The target is small ribosomal subunit protein bS20 from Spirochaetales.

Target sequence: MAAKGSAEKSQRKSEARRLRNRMAKSRIRTEVRRLLELIEEKNKEKAVEAYRVCQKLLDTAARKNIIHRRTAARKKSRLIAKLKSLDA

Starting antibody Fv, with heavy (H:) and light (L:) chains each numbered sequentially: VH: EVQLVESGGGLVQPGGSLRLSCAASGFTIDDYIIHWVRQAPGKGLEWVASIDTFLDSISYADSVKGRFTISADTSKNTAYLQMNSLRAEDTAVYYCARQTETTDPSSGDIVSRFYWGQGTLVTVSS VL: DIQMTQSPSSLSASVGDRVTITCRASQSISNYLAWYQQKPGKAPKLLIYSASSLQSGVPSRFSGSRSGTDFTLTISSLQPEDFATYYCQQDRGLSPWTFGQGTKVEIK

The predicted pose of the binder on its target:
């Protein structure tokens, strides 16, 4: 039977990781929402700036294994397509 | 004008199947977490399943694992709950809910809110 | 998993009364708690989020507070439309999300 202190440390490390990941994901969703609002308002200049924030957050989350790199790439591609719709 | 409209509820025999739909409007479901929450007659609220198409993750309550499947079609902006091997205890109003999360810039805390549909009744009876 | 213990399970009160409902979390959940109102046949309606923040459109007679793992919903002066069932919901556990068992507020 493993020592109780070892199981408790492992649980706390896992819980801290899950909270860190949730906070990173919440920030990404908040900035994506801001970007989508700017796209809806057709404010291209500010939307481009907001996309750069989203890109940085997505890339950082992928590097830290909070999200898979393929997920980050797919989300960036979809957001760029929505941003480019302002040119039409 | 965020809206979630559930459909597909009805009367079904034990062991049967039903598919519920949650049609979303006013937002894109890919940008939020979508939940199914149920309420048996005269009882409290019970979380059933969640889908996060942004992060490619799905979760189920233990009571429905292996019998229910949550999915989404982002092109139709619709989430689904496929319910198989239905039991009497699955009788409930099934709500679809969107989880909205924002990060409070002053505190850094997560602010989370659920937005609910009107519900659809599922009755499992012989 | 985080358990939410809500009390009382029911209460009787008169219009104008001050009503207090409590939820206790089995472990720290910070301010990740919401309060909902539900009337028969209706979806839950959000009243309070983040323990103490009033949702837009909710009357100011509703308030929420936190002391450690104890959370309180207060209705300062009960109105006829406030007779309903109230639920707390914890939002710190990422899955499963858990609700209190509910408190039914009835006319005395």
């Amino acid at each position: 039977m493993a020592a109780k202190g070892s199981a408790e440390k492992s649980q706390r490390k896992s819980e801290a990781r899950r909270l860190r990941n949730r906070m990173a994901k919440s920030r990404i969703r908040t900035e994506v929402r801001r970007l989508l609002e700017l796209i809806e308002e057709k404010n291209k200049e500010k939307a481009v700036e907001a996309y750069r924030v989203c890109q940085k957050l997505l890339d950082t989350a992928a590097r830290k294994n909070i999200i898979h790199r393929r997920t980050a790439a797919r989300k960036k591609s979809r957001l760029i397509a929505k941003l480019k719709s302002l040119d039409a | 004008e965020v809206q979630l409209v559930e459909s597909g509820g009805g009367l079904v025999q034990p062991g049967g199947s039903l598919r519920l739909s949650c049609a979303a409007s006013g937002f894109t479901i890919d940008d939020y977490i979508i939940h199914w929450v149920r309420q048996a007659p005269g009882k409290g609220l019970e979380w059933v399943a969640s889908i996060d198409t942004f992060l490619d993750s799905i979760s189920y309550a233990d009571s429905v694992k292996g019998r229910f499947t949550i999915s989404a079609d982002t092109s139709k902006n619709t989430a689904y709950l496929q319910m198989n091997s239905l039991r009497a205890e699955d009788t409930a109003v099934y709500y679809c809910a969107r989880q909205t999360e924002t990060t409070d810039p002053s505190s850094g805390d997560i602010v989370s809110r659920f937005y609910w549909g009107q519900g659809t009744l599922v009755t499992v009876s012989s | 998993d985080i358990q939410m213990t809500q009390s009382p399970s029911s209460l009787s009160a008169s219009v104008g009364d001050r009503v207090t409902i409590t939820c206790r979390a089995s472990q720290s959940i910070s301010n990740y708690l919401a309060w909902y109102q539900q009337k028969p046949g209706k979806a839950p309606k959000l009243l309070i989020y983040s323990a103490s923040s009033l949702q837009s459109g909710v009357p100011s007679r509703f308030s929420g507070s936190r002391s450690g793992t104890d959370f309180t919903l207060t209705i300062s002066s009960l109105q006829p439309e406030d007779f309903a069932t109230y639920y707390c919901q914890q939002d710190r556990g990422l899955s499963p999300w858990t609700f209190g068992q509910g408190t039914k507020v009835e006319i005395k």

All structures and binding outcomes here are computed predictions, not measurements.

Trial 1 makes H:Leu55Met in CDR-H2, where the leucine rests against target Lys25 and Ile67. The mutation is predicted to strengthen binding and becomes the baseline. Methionine keeps Lys25 and trades Ile67 for target Arg29, while L:Arg92 gains a salt bridge to target Glu15. The longer, flexible side chain probably reaches the aliphatic stem of Arg29 more easily.

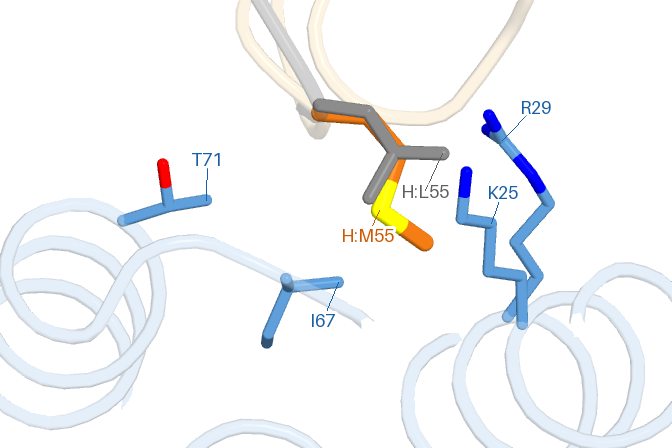
H:Leu55Met beside target Lys25, Arg29 and Ile67, with the old side chain gray, the new one orange and target residues blue. These views use one predicted model apiece and draw its polar contacts as dashes; the discussion ignores those that don't recur across predictions.

Trial 2 combines H:Asp30Ser/H:Met55Leu/H:Thr102Val/L:Leu94Gly. On the target, H:Asp30 grazes Lys75, H:Met55 lies against Lys25 and Arg29, the H:Thr102 backbone hydrogen-bonds to Ser26, and L:Leu94 contacts Arg18. The variant underperforms badly in silico and is dropped. The model cannot place it reliably, so its contacts are unknown. Since the starting design docks with H:Leu55, that reversion alone is unlikely to explain the result.

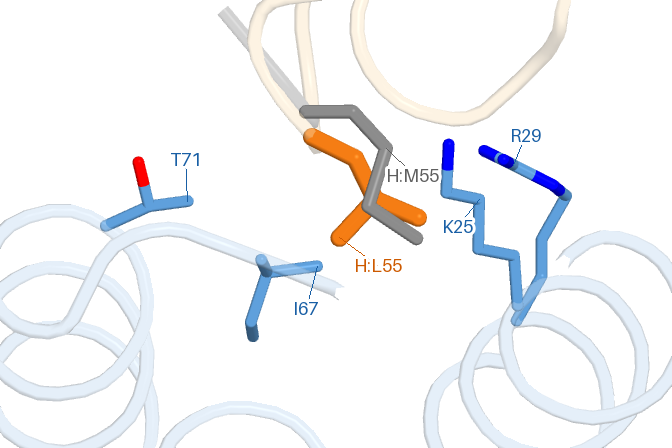
H:Met55Leu with target Lys25, Arg29, Ile67 and Thr71.

Trial 3 makes L:Asp91Asn in CDR-L3. The aspartate holds target Arg22 through a salt bridge and a backbone hydrogen bond. This mutation is expected to hurt, and the baseline stands. The backbone bond survives, but the salt bridge goes, as do the links from L:Gln27 to target Gln11 and from L:Arg92 to target Glu15. Asparagine is nearly the same size as aspartate, which points to the missing negative charge as the cause.

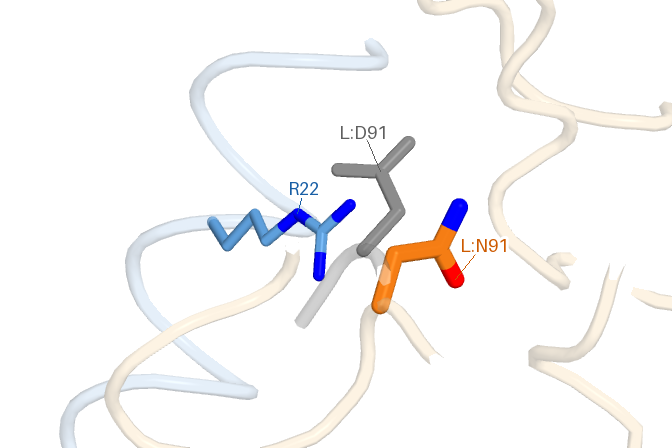
L:Asp91Asn next to target Arg22.

Trial 4 makes H:Asp56Tyr, replacing a CDR-H2 residue that hydrogen-bonds to target Thr71 and pairs with target Arg74. By the model, the variant is far less likely to bind, so aspartate stays. No dependable binding geometry emerges. A bulky neutral ring may fit poorly where a small acid meets this basic patch.

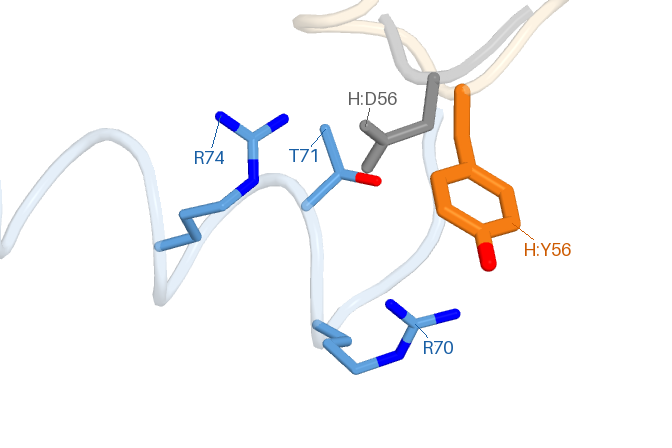
H:Asp56Tyr laid onto the earlier design's pose, near target Arg70, Thr71 and Arg74.

Trial 5 tests H:Tyr32Val/H:Phe54Ala/H:Asp56Ile. H:Tyr32 leans on and hydrogen-bonds to target Arg33. H:Phe54 sits among target Ile28, Arg29, Val32 and Lys75, with a backbone bond to Arg74, and H:Asp56 engages target Thr71 and Arg74. Predicted binding weakens sharply, and the set is discarded. The complex is too uncertain to read. Removing two aromatic rings and an acid plausibly strips away both packing and charge pairing, though their shares cannot be separated.

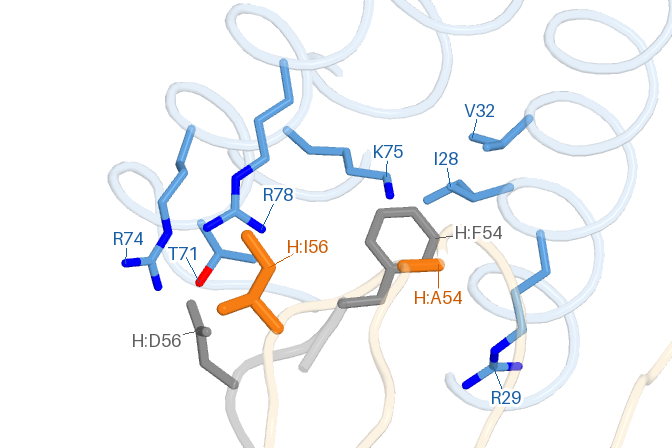
H:Phe54Ala/H:Asp56Ile with target Ile28, Arg29, Val32, Thr71, Arg74 and Lys75.

Trial 6 introduces H:Thr53Val/H:Met55Tyr/L:Leu94Phe. The H:Thr53 backbone bonds to target Arg74, H:Met55 contacts target Lys25 and Arg29, and L:Leu94 meets target Arg18. The combination outperforms the baseline in silico and replaces it. H:Tyr55 spans target Lys25, Arg29 and Ile67 and hydrogen-bonds to the Lys25 backbone. L:Phe94 keeps Arg18, and H:Val53 has no lasting contact. Elsewhere, the H:Phe54 backbone gains a bond to target Lys75, while H:Asp56 loses target Thr71 and H:Ile110 loses target Ser26. Tyrosine unites the contacts of leucine and methionine, making it a plausible contributor, but it is not tested alone.

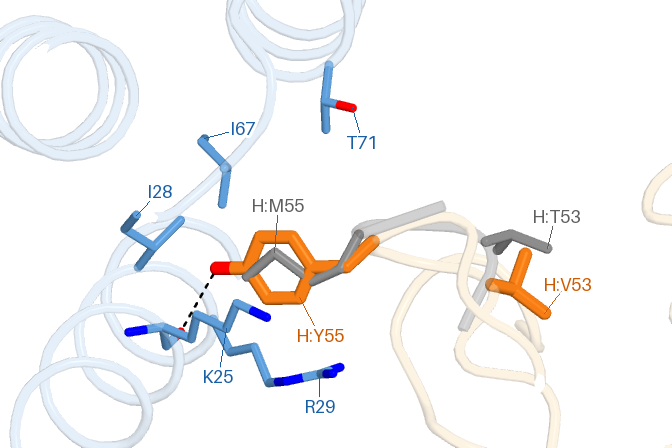
H:Met55Tyr/H:Thr53Val near target Lys25, Ile28, Arg29 and Ile67.

Trial 7 makes H:Gly108Ile/H:Ser112Ile/L:Tyr32Lys. The two CDR-H3 residues only brush target Met23 and Arg22, respectively, while L:Tyr32 covers target Leu19. The variant is expected to be a much weaker binder and is not kept. Both isoleucines remain peripheral, and the lysine finds no stable partner. Despite some new contacts nearby, H:Phe54 loses its packing with target Arg29, and H:Glu101 with target Arg22 and Ser26. Exchanging an aromatic contact for a positive charge beside an arginine-rich helix may account for part of the loss.

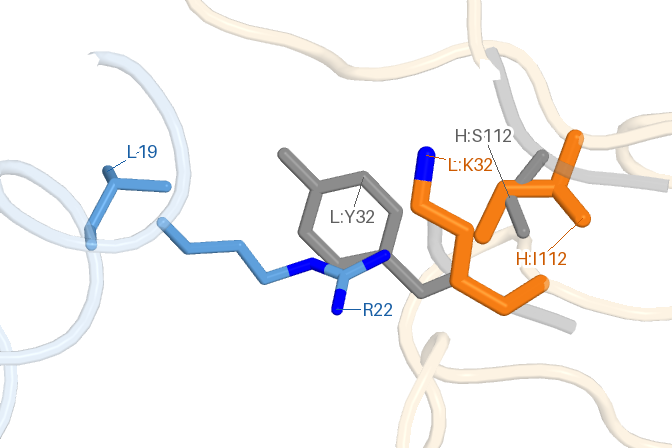
L:Tyr32Lys/H:Ser112Ile with target Leu19 and Arg22.

Trial 8 tests H:Phe54Thr/H:Glu101Ser/L:Asp91Thr. The phenylalanine occupies the target patch of Ile28, Arg29, Val32 and Lys75, and both acids form salt bridges with target Arg22. These mutations are predicted to weaken binding greatly, leaving the baseline unchanged. The model settles on no trustworthy arrangement. Small neutral side chains probably replace neither the ring's surface nor the charge around Arg22.

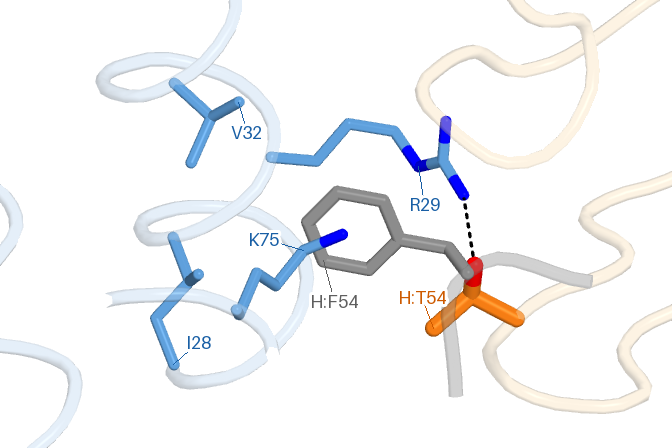
H:Phe54Thr among target Ile28, Arg29, Val32 and Lys75.

Trial 9 makes L:Asp91Lys, at the residue whose side chain and backbone both engage target Arg22. It underperforms by a wide margin in silico and is set aside. Only the backbone bond to Arg22 remains, and heavy-chain contacts reshuffle around target Ser26, Thr30 and Lys75. With neutral asparagine costly and positive lysine very costly, charge repulsion is a likely explanation.

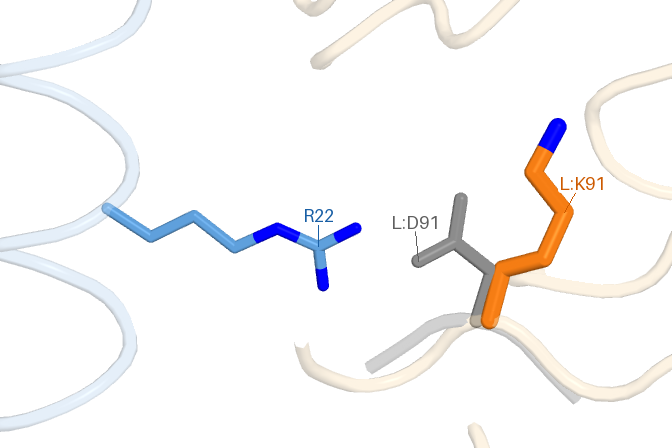
L:Asp91Lys next to target Arg22.

Trial 10 combines H:Asp52Ile/H:Phe54Met/H:Glu101Phe/H:Asp109Thr. H:Asp52 pairs with target Arg29, H:Phe54 fills the patch around target Ile28 and Val32, and H:Glu101 pairs with target Arg22 while touching Ser26. H:Asp109 has no regular partner. The model rates this variant far less likely to bind, and the baseline holds. It yields no credible docking. Losing three acids against so basic a target is probably unfavorable, although the change at H:Phe54 may matter too.

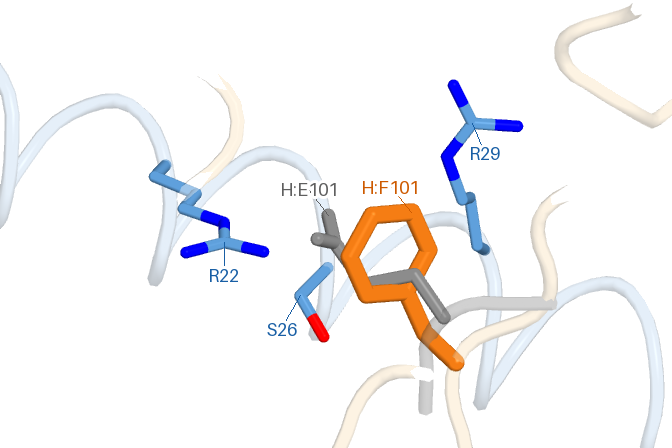
H:Glu101Phe laid onto the earlier design's pose, with target Arg22, Ser26 and Arg29.

Trial 11 makes H:Asp31Asn/H:Tyr55Leu/L:Gly93Tyr. The H:Asp31 backbone bonds to target Arg29, H:Tyr55 contacts target Lys25, Arg29 and Ile67, and L:Gly93 skims target Arg22. The set is expected to hurt and is not carried forward. H:Asn31 moves its backbone bond to target Arg33, and H:Leu55 lacks both the Arg29 contact and the bond to the Lys25 backbone. L:Tyr93 reaches target Glu15, while L:Phe94 leaves target Arg18. H:Phe54 also loses Arg29, so thinner packing there may outweigh gains such as a salt bridge from H:Glu101 to that arginine.

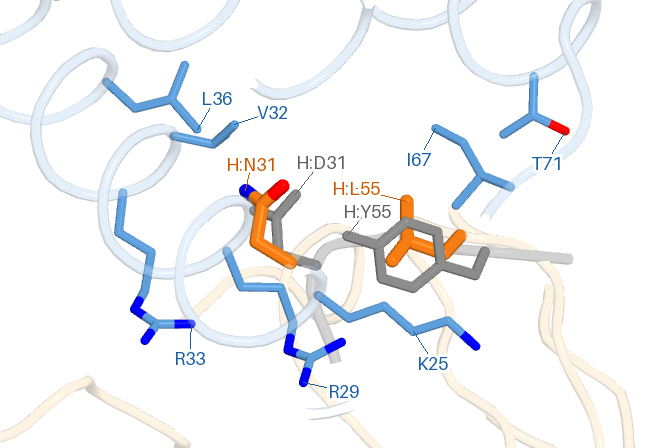
H:Tyr55Leu/H:Asp31Asn with target Lys25, Arg29, Arg33 and Ile67.

Trial 12 tests H:Phe54Asn/H:Thr100Leu/H:Ile110Leu/L:Arg92Tyr. On the target, H:Phe54 covers the Ile28 and Val32 patch, H:Thr100 grazes Arg33, H:Ile110 lies against Arg22 and Met23, and the L:Arg92 backbone bonds to Arg22. A much weaker binder is expected, so the baseline remains. The antibody shifts, leaving H:Asn54 only faintly touching target Thr71 and Lys75. H:Leu100 stays marginal, H:Leu110 retains only Met23, and L:Tyr92 keeps the backbone bond and adds target Leu19. Loss of the phenyl anchor could explain the shift, but this trial does not isolate it.

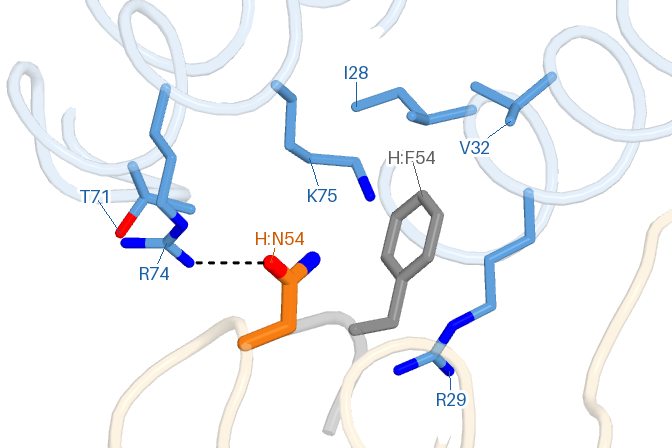
H:Phe54Asn near target Ile28, Arg29, Val32, Thr71 and Lys75.

Trial 13 alters CDR-H3 with H:Thr100Ser/H:Glu101Gln/H:Thr103Lys/H:Ile110Pro. H:Thr103 hydrogen-bonds along the target helix to Ser26, Thr30 and the Arg27 backbone. H:Glu101 pairs with target Arg22, H:Ile110 contacts target Arg22 and Met23, and H:Thr100 brushes target Arg33. The variant underperforms heavily in silico and is dropped. H:Ser100 and H:Lys103 make no persistent contact, and H:Gln101 bonds to Ser26 in place of the salt bridge. H:Pro110 still lies against the helix, so lost polar contacts and added positive charge seem the likelier causes.

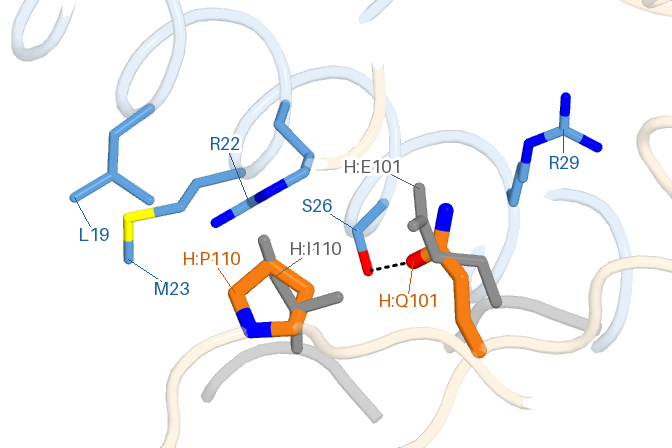
H:Ile110Pro/H:Glu101Gln with target Arg22, Met23 and Ser26.

Trial 14 makes H:Phe54Gln/H:Thr100Ser/L:Phe94Thr. H:Phe54 nestles against target Ile28, Arg29, Val32 and Lys75, H:Thr100 is at the edge of target Arg33, and L:Phe94 rests on target Arg18. The mutations are expected to hurt severely, and none is kept. H:Gln54 hydrogen-bonds to Arg29 and touches Lys75 but loses Ile28 and Val32. L:Thr94 scarcely reaches Arg18, and H:Ser100 remains peripheral. A new polar bond apparently cannot make up for the packing of two aromatic rings.

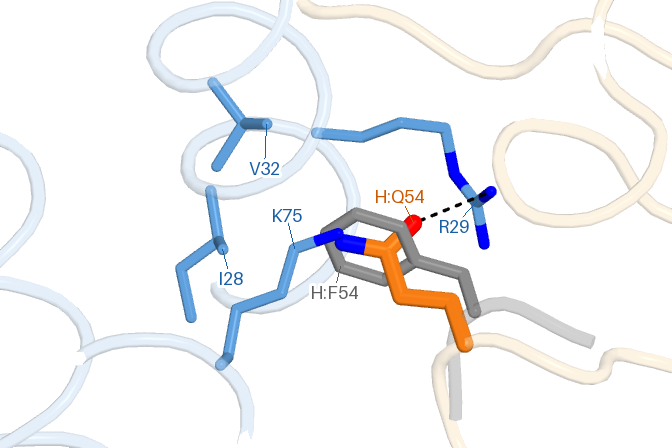
H:Phe54Gln among target Ile28, Arg29, Val32 and Lys75.

Trial 15 combines H:Tyr32Phe/L:Tyr32Glu/L:Arg92Gly/L:Phe94Val. On the target, H:Tyr32 skims Arg29 and Arg33, L:Tyr32 covers Leu19, the L:Arg92 backbone bonds to Arg22, and L:Phe94 contacts Arg18. Predicted binding is about unchanged, and the baseline is retained. L:Glu32 gives up Leu19 for salt bridges to Arg18 and Arg22, while L:Gly92 loses the backbone bond. H:Phe32 and L:Val94 behave like their predecessors. The new charge pairing may roughly offset the lost contacts.

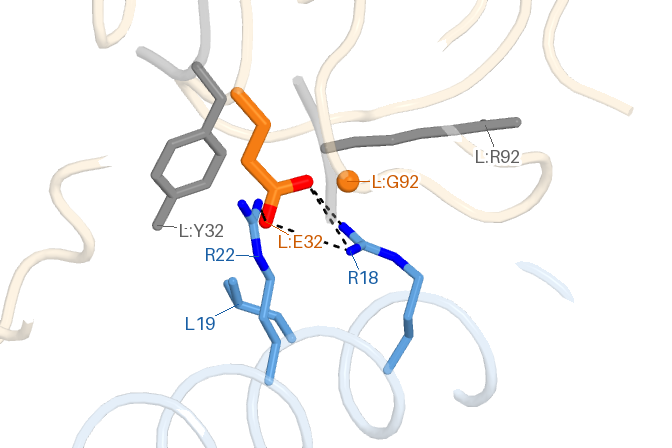
L:Tyr32Glu/L:Arg92Gly with target Arg18, Leu19 and Arg22.

Trial 16 tests H:Tyr32Ala/H:Thr102Arg/L:Asp91Glu/L:Arg92Gly. H:Tyr32 lightly touches target Arg29 and Arg33, and the H:Thr102 backbone bonds to target Ser26. Both light-chain residues bond to target Arg22 through their backbones, with L:Asp91 adding a salt bridge. The variant is expected to be a stronger binder and becomes the baseline. H:Ala32 and H:Arg102 make only glancing contacts. L:Glu91 and L:Gly92 keep the backbone bonds, though the salt bridge is absent, and H:Asp31 gains one with target Arg33. The contacts do not clearly explain the gain. The smaller H:Ala32 may give Arg33 room, and removing L:Arg92 may ease repulsion while L:Glu91 preserves the negative charge.

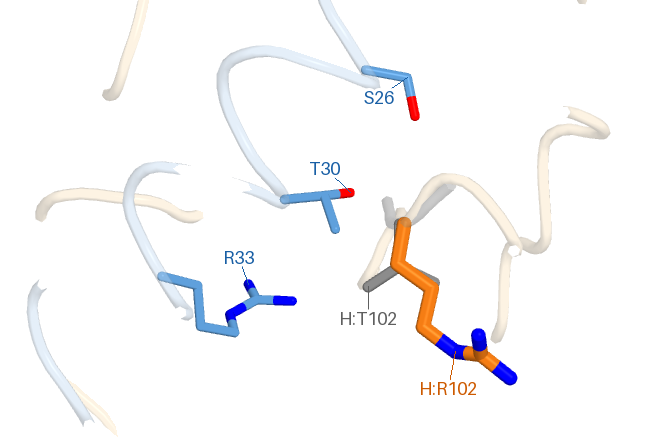
H:Thr102Arg near target Ser26, Thr30 and Arg33.

The best design is that of trial 16, carrying H:Tyr32Ala/H:Thr53Val/H:Leu55Tyr/H:Thr102Arg/L:Asp91Glu/L:Arg92Gly/L:Leu94Phe. It far outperforms the starting antibody in silico, and its interface is predicted with confidence.

Final sequence: VH: EVQLVESGGGLVQPGGSLRLSCAASGFTIDDAIIHWVRQAPGKGLEWVASIDVFYDSISYADSVKGRFTISADTSKNTAYLQMNSLRAEDTAVYYCARQTERTDPSSGDIVSRFYWGQGTLVTVSS VL: DIQMTQSPSSLSASVGDRVTITCRASQSISNYLAWYQQKPGKAPKLLIYSASSLQSGVPSRFSGSRSGTDFTLTISSLQPEDFATYYCQQEGGFSPWTFGQGTKVEIK

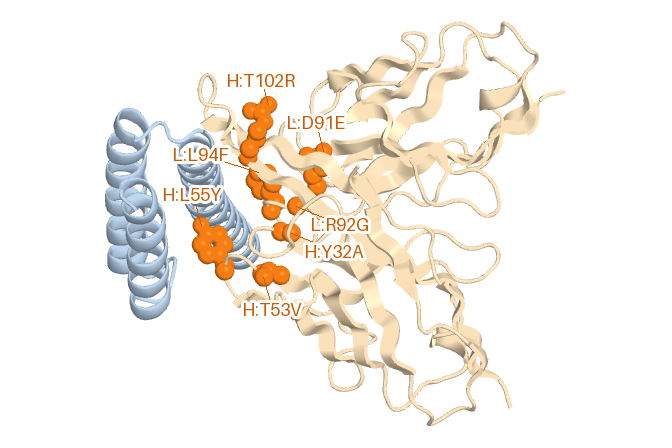
The whole final complex, with the target pale blue, the binder pale orange and side chains that differ from the start as orange spheres.

The predictions favor a binder that meets this basic, helical target with aromatic packing and well-placed acids. In CDR-H2, they favor H:Phe54 against target Ile28, Arg29, Val32 and Lys75, and a side chain like H:Tyr55 that reaches both target Lys25 and Arg29. Every replacement of H:Phe54 fares much worse, although always alongside other mutations. In CDR-H3, the small polar H:Thr103 hydrogen-bonds along target Ser26, Arg27 and Thr30, and the nonpolar H:Ile110 covers target Arg22 and Met23.

The favored acids are H:Asp31, H:Asp52 and H:Glu101, facing target Arg33, Arg29 and Arg22, respectively. Single mutations also support keeping H:Asp56 and an acid at L:91, even though neither forms a salt bridge in the final model. The backbones of L:91 and L:92 help hold target Arg22, while the side chains at H:32, L:92 and L:94 tolerate some variety. The predictions argue against small or polar residues at H:54, bulky neutral ones at H:56, removing the acids around target Arg22, and placing lysine against the target helix at L:91 or, less certainly, at L:32 and H:103.